Minibinder variants against flagellar assembly factor FliW

The target is flagellar assembly factor FliW from unclassified Armatimonadota, possibly a single domain of it.

Target sequence: MRIDTTRFGVVEIDDSSIIRMPRGPLGFEDRTSYCLIQHRPDTSFRWLQSTEDPRLAFVVVDPSEFFSDYEIELTDADVERLSLESAEDAMVLVIATVAENGAEVTVNLLAPIVINSKNLVGMQVVLQDNRYSVKHPLATQSKGDCSQETADSHPAAQTKAA

Starting binder sequence: SVYERMKRVLEDIREGRYKSIREASDRLMDLIEELLKRPTRRNKELMEEILGVMANVINYVKRNGREEAVEMLKDVKIYGVVLLRMQ

Predicted complex (target, then binder):
Amino acid sequence: MRIDTTRFGVVEIDDSSIIRMPRGPLGFEDRTSYCLIQHRPDTSFRWLQSTEDPRLAFVVVDPSEFFSDYEIELTDADVERLSLESAEDAMVLVIATVAENGAEVTVNLLAPIVINSKNLVGMQVVLQDNRYSVKHPLATQSKGDCSQETADSHPAAQTKAA
Amino acid sequence: SVYERMKRVLEDIREGRYKSIREASDRLMDLIEELLKRPTRRNKELMEEILGVMANVINYVKRNGREEAVEMLKDVKIYGVVLLRMQ
Repeated sequence: MRIDTTRFGVVEIDDSSIIRMPRGPLGFEDRTSYCLIQHRPDTSFRWLQSTEDPRLAFVVVDPSEFFSDYEIELTDADVERLSLESAEDAMVLVIATVAENGAEVTVNLLAPIVINSKNLVGMQVVLQDNRYSVKHPLATQSKGDCSQETADSHPAAQTKAA
Repeated sequence: SVYERMKRVLEDIREGRYKSIREASDRLMDLIEELLKRPTRRNKELMEEILGVMANVINYVKRNGREEAVEMLKDVKIYGVVLLRMQ
């Protein structure tokens, strides 16, 4: 099928690759059909593009590339909604965004997108784990301070700058 | 240099000097890839400076109501950070 996108123009998508989200991402629950666009190979950087709304896309990344201790625990209800038969079938992506001041890239570790790779049914899952932040910094390691990866650092402490 | 070309593309985006924001954004992503093909300490420092310039340009185009340019530049900034973290 061909879809319109504001980012890429008209894109041709294989119908078999469409991801169904019966209840769409938070705030977009009525947008239920998506595809993954990987314009830049060899990275986990992808767009979760709505096939229904040309302007709607989320940048997503694989959190395991950045956070070795990130693990999610799905409820029995989530497992049933996704029809998951094995943990290996679950593709986990997190939405990345830029903070309001334009300075920091953050990822939503509290509410990953989980997709069953066998049936391409997906949902955004709000985890019941208090360790994870909605706006966790994706900071570079070049600053040298190893303790920024601890749970008690204040990565969201922002000053508004002009 | 790659760094100087990136700054020029960002200046063109700031001033609305482009035919297509998609093409300008793709050019920035190409230049990010070129700079980080050799992730020396200097090239990583230059990329950090570019991320700062991007923050300023994002805020400028946002204040001017250029919504599509804001979204495209945010995507490019996320891409730059992702590539830096993969080094």

All structures and effects on binding described here come from computational prediction, not from measurements at the bench.

Trial 1 makes two replacements in the starting binder, E71W and I78Q, both in helix 4. Glu71 only grazes the target's Arg7, while Ile78 nestles among the target's Phe45, Val59, Ala96, Thr97, Val98 and Val105. The pair is predicted to diminish binding sharply, and the starting design remains the baseline. No reliable pose emerges. A polar amide probably suits this largely hydrophobic pocket poorly, although Trp71 may share the blame.

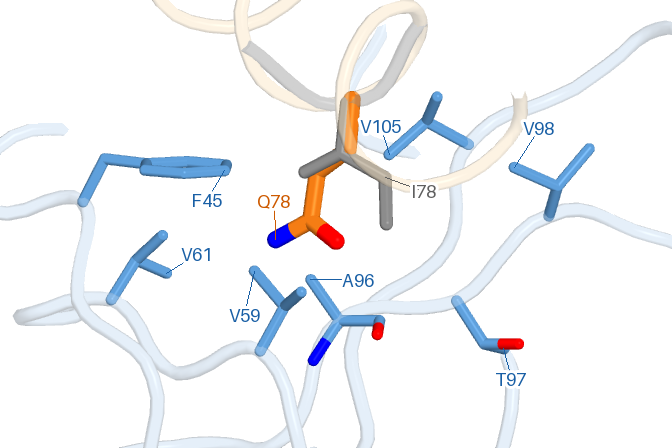
I78Q laid onto the earlier pose near the target's Phe45, Val59, Val98 and Val105, with the old side chain gray, the new one orange and target residues blue. The close-ups each come from a single predicted structure, whose polar contacts are dashed; the description keeps to bonds found in a majority of the models.

Trial 2 is Y79W, in helix 4, where the tyrosine rests against the target's Arg40 and Phe45. The predicted effect is negative, and Tyr79 stays. Tryptophan keeps both partners and reaches the target's Thr43, but the binder's Met29 loses touch with Phe45. The larger ring may disturb the packing around it.

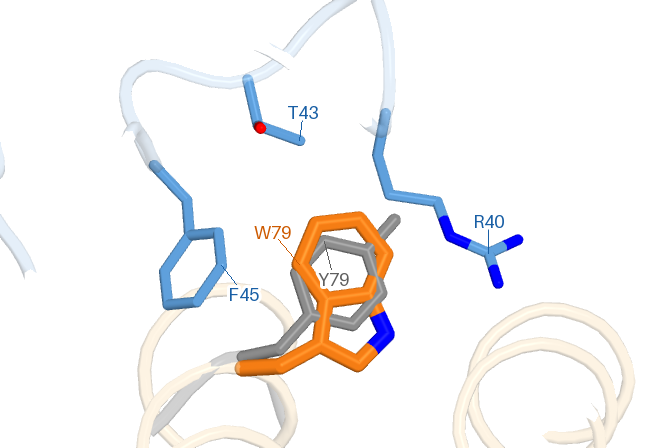
Y79W with the target's Arg40, Thr43 and Phe45.

Trial 3 introduces E48R in helix 3. Glu48 lies against the target's Thr140 and hydrogen bonds to it. The replacement is predicted to boost binding and enters the baseline. Arg48 meets the target's Gln141 instead and bonds to its backbone, so a long hydrogen bond donor may suit this loop. Other contacts also move: the binder's Leu83 picks up the target's Asp42, while its Met86 leaves the target's Thr43.

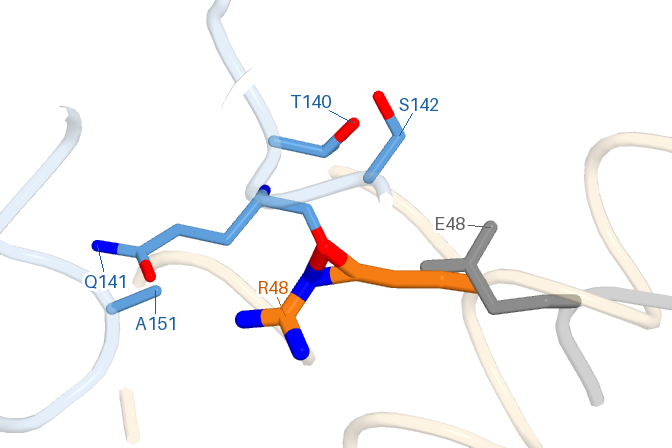
E48R with the target's Thr140, Gln141 and Ser142.

Trial 4 combines E33M in helix 2 with K77Y in helix 4. Glu33 forms a salt bridge with the target's Arg40 and touches Pro41. Lys77 lies along the target's Val98 and Ala103 and bonds to the backbone of Gly102. The variant is expected to be a stronger binder and becomes the baseline. Met33 leans on Arg40, and Tyr77 extends the packing to the target's Val105 while bonding to the Ala103 backbone. The ring plausibly covers this nonpolar patch better than lysine, though the trial does not separate the two replacements.

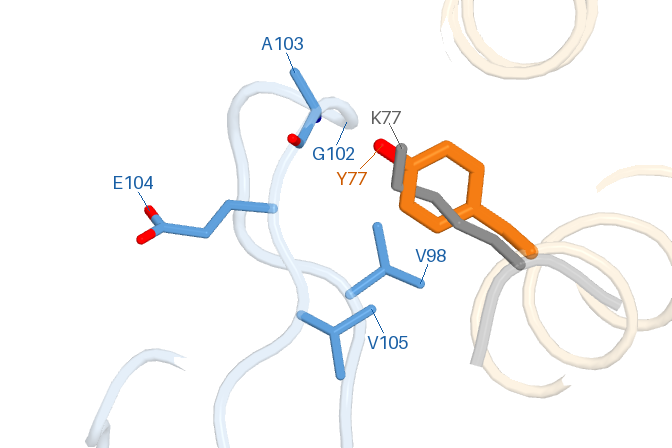
K77Y with the target's Val98, Gly102, Ala103 and Val105.

Trial 5 changes helix 4 with E68Y, D75Q and R85W. Glu68 brushes the target's Thr6, and Asp75 makes a salt bridge to the target's Arg7 and a hydrogen bond to Trp47. Arg85 bonds to the target backbone at Phe66 and Ala139 and lies against Phe66 and Leu138. The result is a large predicted loss, and nothing is kept. In a shifted pose, Tyr68 bonds to the Thr6 backbone, Gln75 bonds to Arg7 and Trp47 without a charge pair, and Trp85 touches Phe66 and Ala139 without the backbone bonds. Losing the salt bridge, those bonds or both could be responsible.

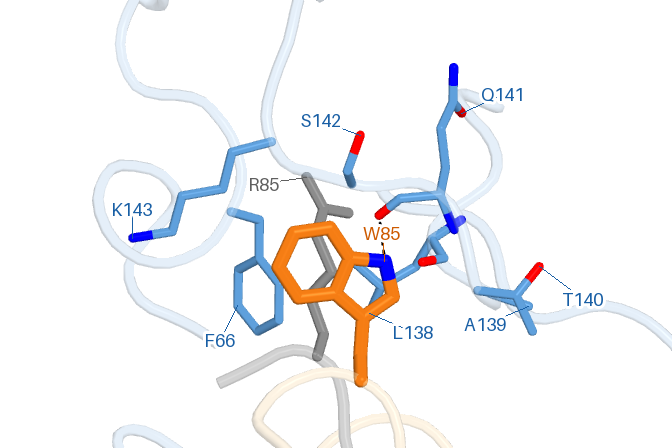
R85W with the target's Phe66, Leu138, Ala139 and Thr140.

Trial 6 is N56D, at a helix 3 position with no lasting contact to the target. The predicted effect is neutral, so the baseline keeps Asn56. Aspartate finds no steady partner either, which probably explains why the added charge matters so little.

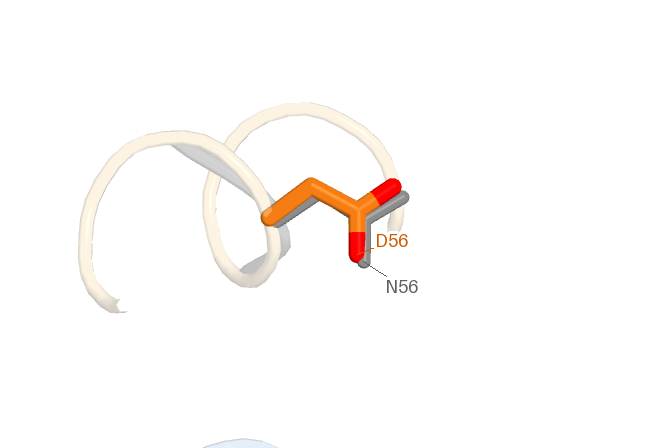
N56D, with no target residue near enough to be drawn.

Trial 7 pairs E68D with Y79M. Glu68 is only just in reach of the target's Thr6, and Tyr79 rests on the target's Arg40 and Phe45. This variant is expected to be a weaker binder and is set aside. Asp68 has no steady contact, and Met79 keeps Phe45 but gives up Arg40. Together with trial 2, this suggests that a ring of tyrosine's size fits better than a bulkier ring or a flexible chain, although E68D may contribute.

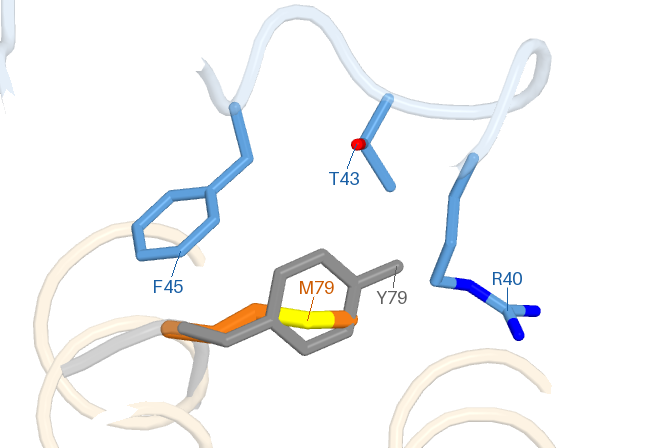
Y79M with the target's Arg40, Thr43 and Phe45.

Trial 8 makes the single replacement Y77L. Tyr77 covers the target's Val98, Ala103 and Val105 and bonds to the Ala103 backbone. The predicted effect is strongly negative, and tyrosine is retained. Leucine still touches Val98 and Ala103 but loses Val105 and the hydrogen bond. Hydrophobic character alone therefore seems insufficient here, with reach and a polar tip likely to count as well.

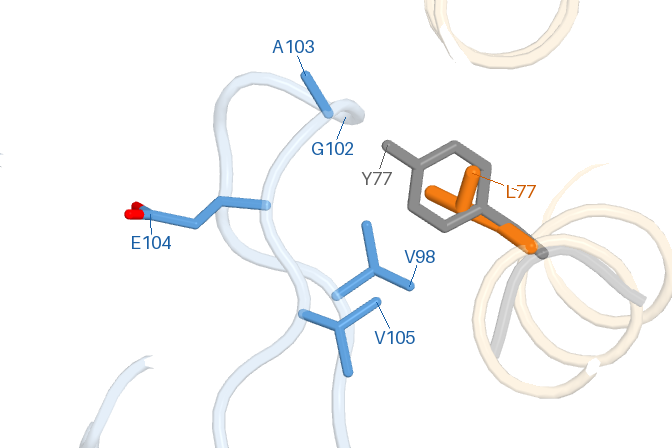
Y77L with the target's Val98, Ala103 and Val105.

Trial 9 brings together M33W in helix 2 and E68S and V82A in helix 4. On the target, Arg40 is the partner of binder Met33, Thr6 is a marginal partner of Glu68, and Phe66 is the partner of Val82. Predicted binding is about unchanged, and the baseline stands. The pose shifts, with Trp33 spreading over the target's Arg40, Asp42 and Thr43, Ser68 lacking a steady contact and Ala82 still meeting Phe66. The binder's Asp30 loses its salt bridge to Arg40, so gains and losses may cancel.

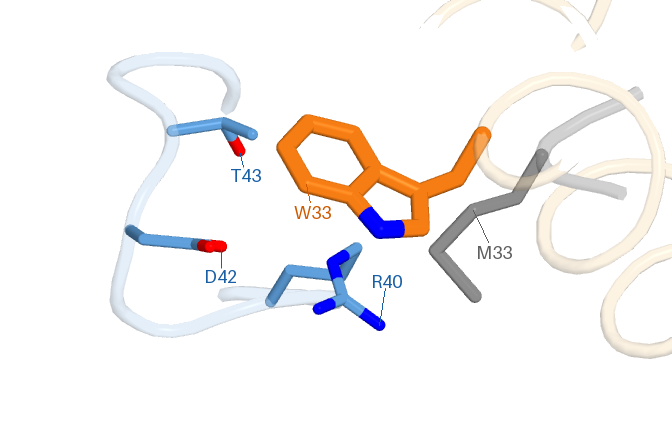
M33W with the target's Arg40, Asp42 and Thr43.

Trial 10 applies M33E, N56D and M72F. Met33 leans on the target's Arg40, Asn56 has no steady partner, and Met72 in helix 4 lies against the target's Arg7. There is a predicted gain, and all three replacements join the baseline. Glu33 restores the starting salt bridge to Arg40, Asp56 remains without a partner, and Phe72 sits against Arg7, a pairing that could benefit from attraction between an aromatic ring and a cation. Since N56D alone is neutral, the gain more likely comes from position 33, position 72 or both.

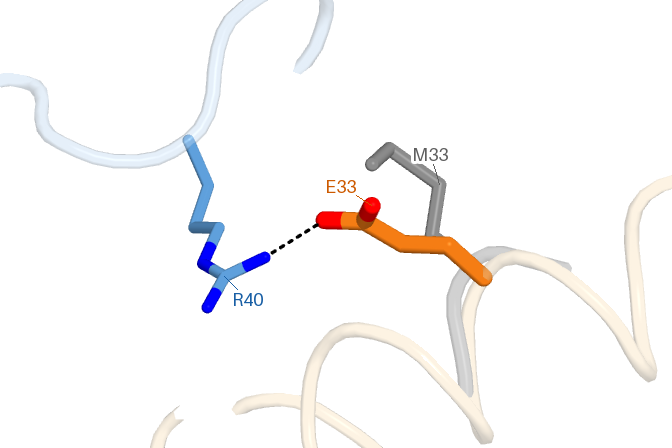
M33E with the target's Arg40.

Trial 11 is V81W, in helix 4, where valine contacts the target's Val105 and Leu138. Binding is predicted to stay about level, and Val81 is kept. Tryptophan holds on to Val105 and trades Leu138 for the target's Ala139, while the binder's Tyr77 stops packing against the target's Ala103. The site appears to have room for a large side chain without rewarding it.

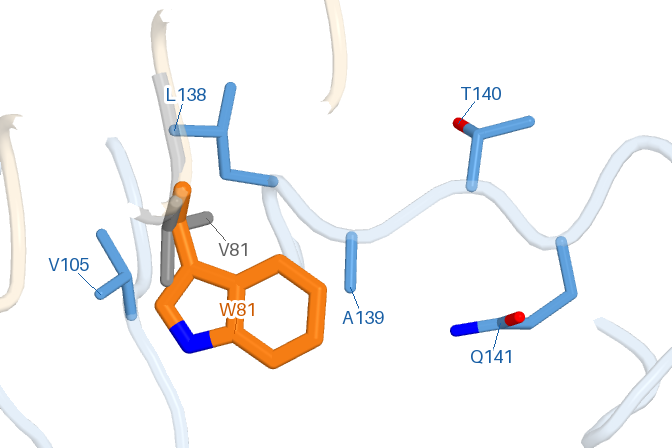
V81W with the target's Val105, Leu138 and Ala139.

Trial 12 joins R22E in helix 2 with F72Y. Arg22 lies against the target's Arg7 and Phe8, and Phe72 also touches Arg7. The combination is predicted to diminish binding and is dropped. Glu22 hardly reaches either residue, while Tyr72 keeps Arg7 and adds a bond to the target backbone at Thr6. Glutamate forms no salt bridge despite the nearby arginine, and the lost packing at position 22 is a plausible cause, though neither replacement is tested alone.

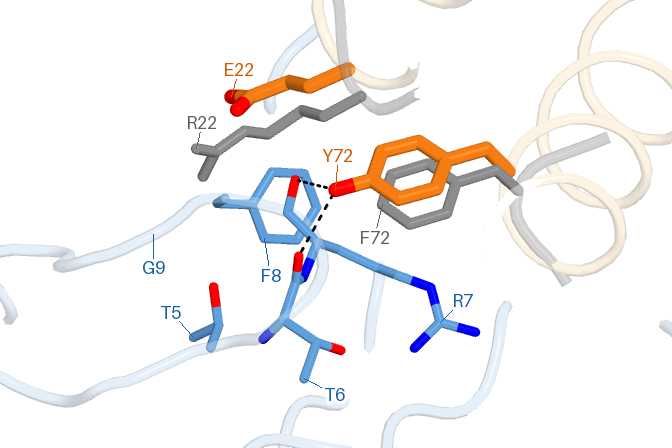
R22E and F72Y with the target's Thr6, Arg7 and Phe8.

Trial 13 tests I78F. Ile78 occupies the pocket formed by the target's Phe45 and its strand residues Val59, Ala96, Thr97, Val98 and Val105. The variant is expected to be a much weaker binder, and Ile78 stays. It cannot be placed on the target with confidence, so no new contacts are available to explain the result. Phenylalanine is also hydrophobic, which suggests that the pocket selects for size and shape.

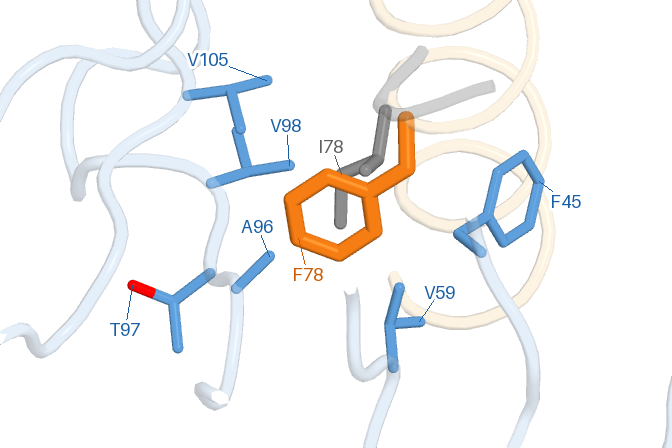
I78F with the target's Phe45, Val59, Ala96, Val98 and Val105.

Trial 14 consists of E33Q, Y77R and L84S. Glu33 pairs with the target's Arg40, Tyr77 covers the target's Val98, Ala103 and Val105, and Leu84 in helix 4 has no steady contact in this baseline. A large predicted loss follows, and the baseline is unchanged. The binder shifts, so that Gln33 grazes the target's Ser133 and Val134, Arg77 forms a salt bridge with the target's Glu29, and Ser84 finds no partner. The binder's Ile78 also parts from the target's Phe45. Removing a charge pair and an aromatic contact together may undermine the original pose.

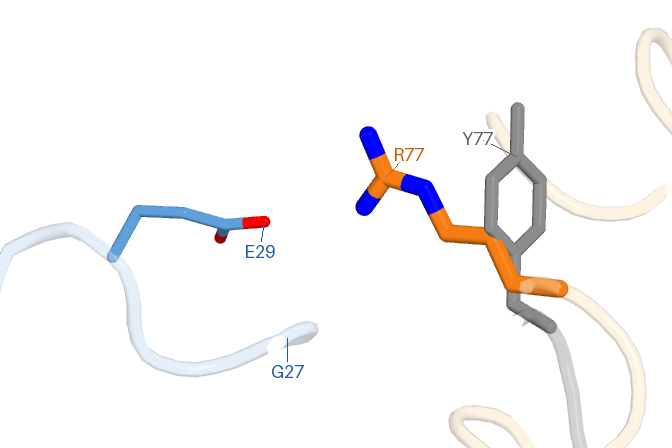
Y77R, with the old binder laid onto the new pose, near the target's Gly27 and Glu29.

Trial 15 combines Y79N and V81M. Tyr79 touches the target's Arg40 and Phe45, and Val81 the target's Val105 and Leu138. The pair is predicted to diminish binding greatly and is not carried forward. No dependable pose is found, so contacts cannot show why. Because position 81 tolerates tryptophan and every variant lacking Tyr79 fares worse, the small, polar Asn79 is the likelier cause.

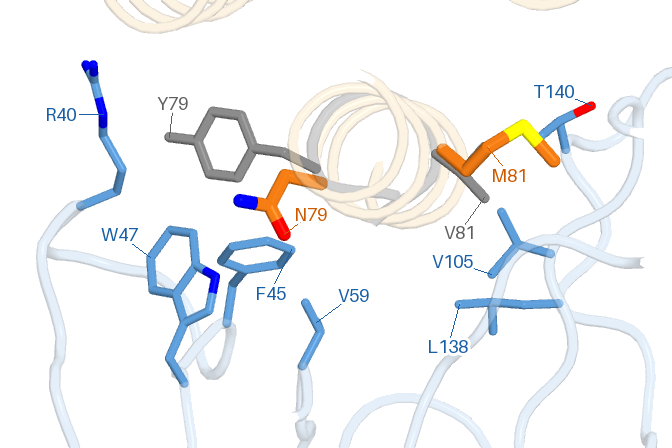
Y79N and V81M laid onto the earlier pose near the target's Arg40, Phe45, Val105 and Leu138.

The best design overall is that of trial 10. It differs from the start by E48R, N56D, M72F and K77Y, with position 33 back at glutamate. It is expected to be a far stronger binder than the start, and its interface is predicted with confidence.

Final binder sequence: SVYERMKRVLEDIREGRYKSIREASDRLMDLIEELLKRPTRRNKELMREILGVMADVINYVKRNGREEAVEFLKDVYIYGVVLLRMQ

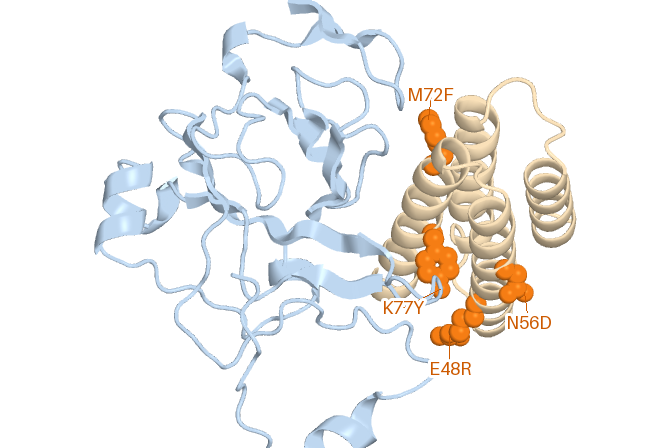
The whole final complex, with the target pale blue, the binder pale orange and the side chains that differ from the start as orange spheres.

Against FliW, the predictions favor a binder whose helix 4 closely fits the target's nonpolar surface. That means isoleucine at 78 for the pocket around the target's Phe45, Val59 and Val98, tyrosine at 77 to reach the target's Val105 and the backbone of Ala103, and tyrosine at 79 against the target's Arg40 and Phe45. Around this core, they favor acidic binder residues facing the target's arginines, with Asp26, Asp30 and Glu33 at Arg40 and Asp75 at Arg7, although position 33 also accepts nonpolar side chains. The binder's Arg22 and Phe72 lie against Arg7, and its Arg85 bonds to the target backbone at Phe66, but support for these and for Asp75 comes only from combined replacements. Arginine is preferred to glutamate at binder position 48, even though it shows no steady contact in the final model, and positions 56 and 81 appear permissive. The predictions argue against phenylalanine at 78, leucine at 77 and tryptophan at 79 and, less directly, against a polar residue at 78, a non-aromatic one at 79, or removing the native charges at 22, 75 and 85.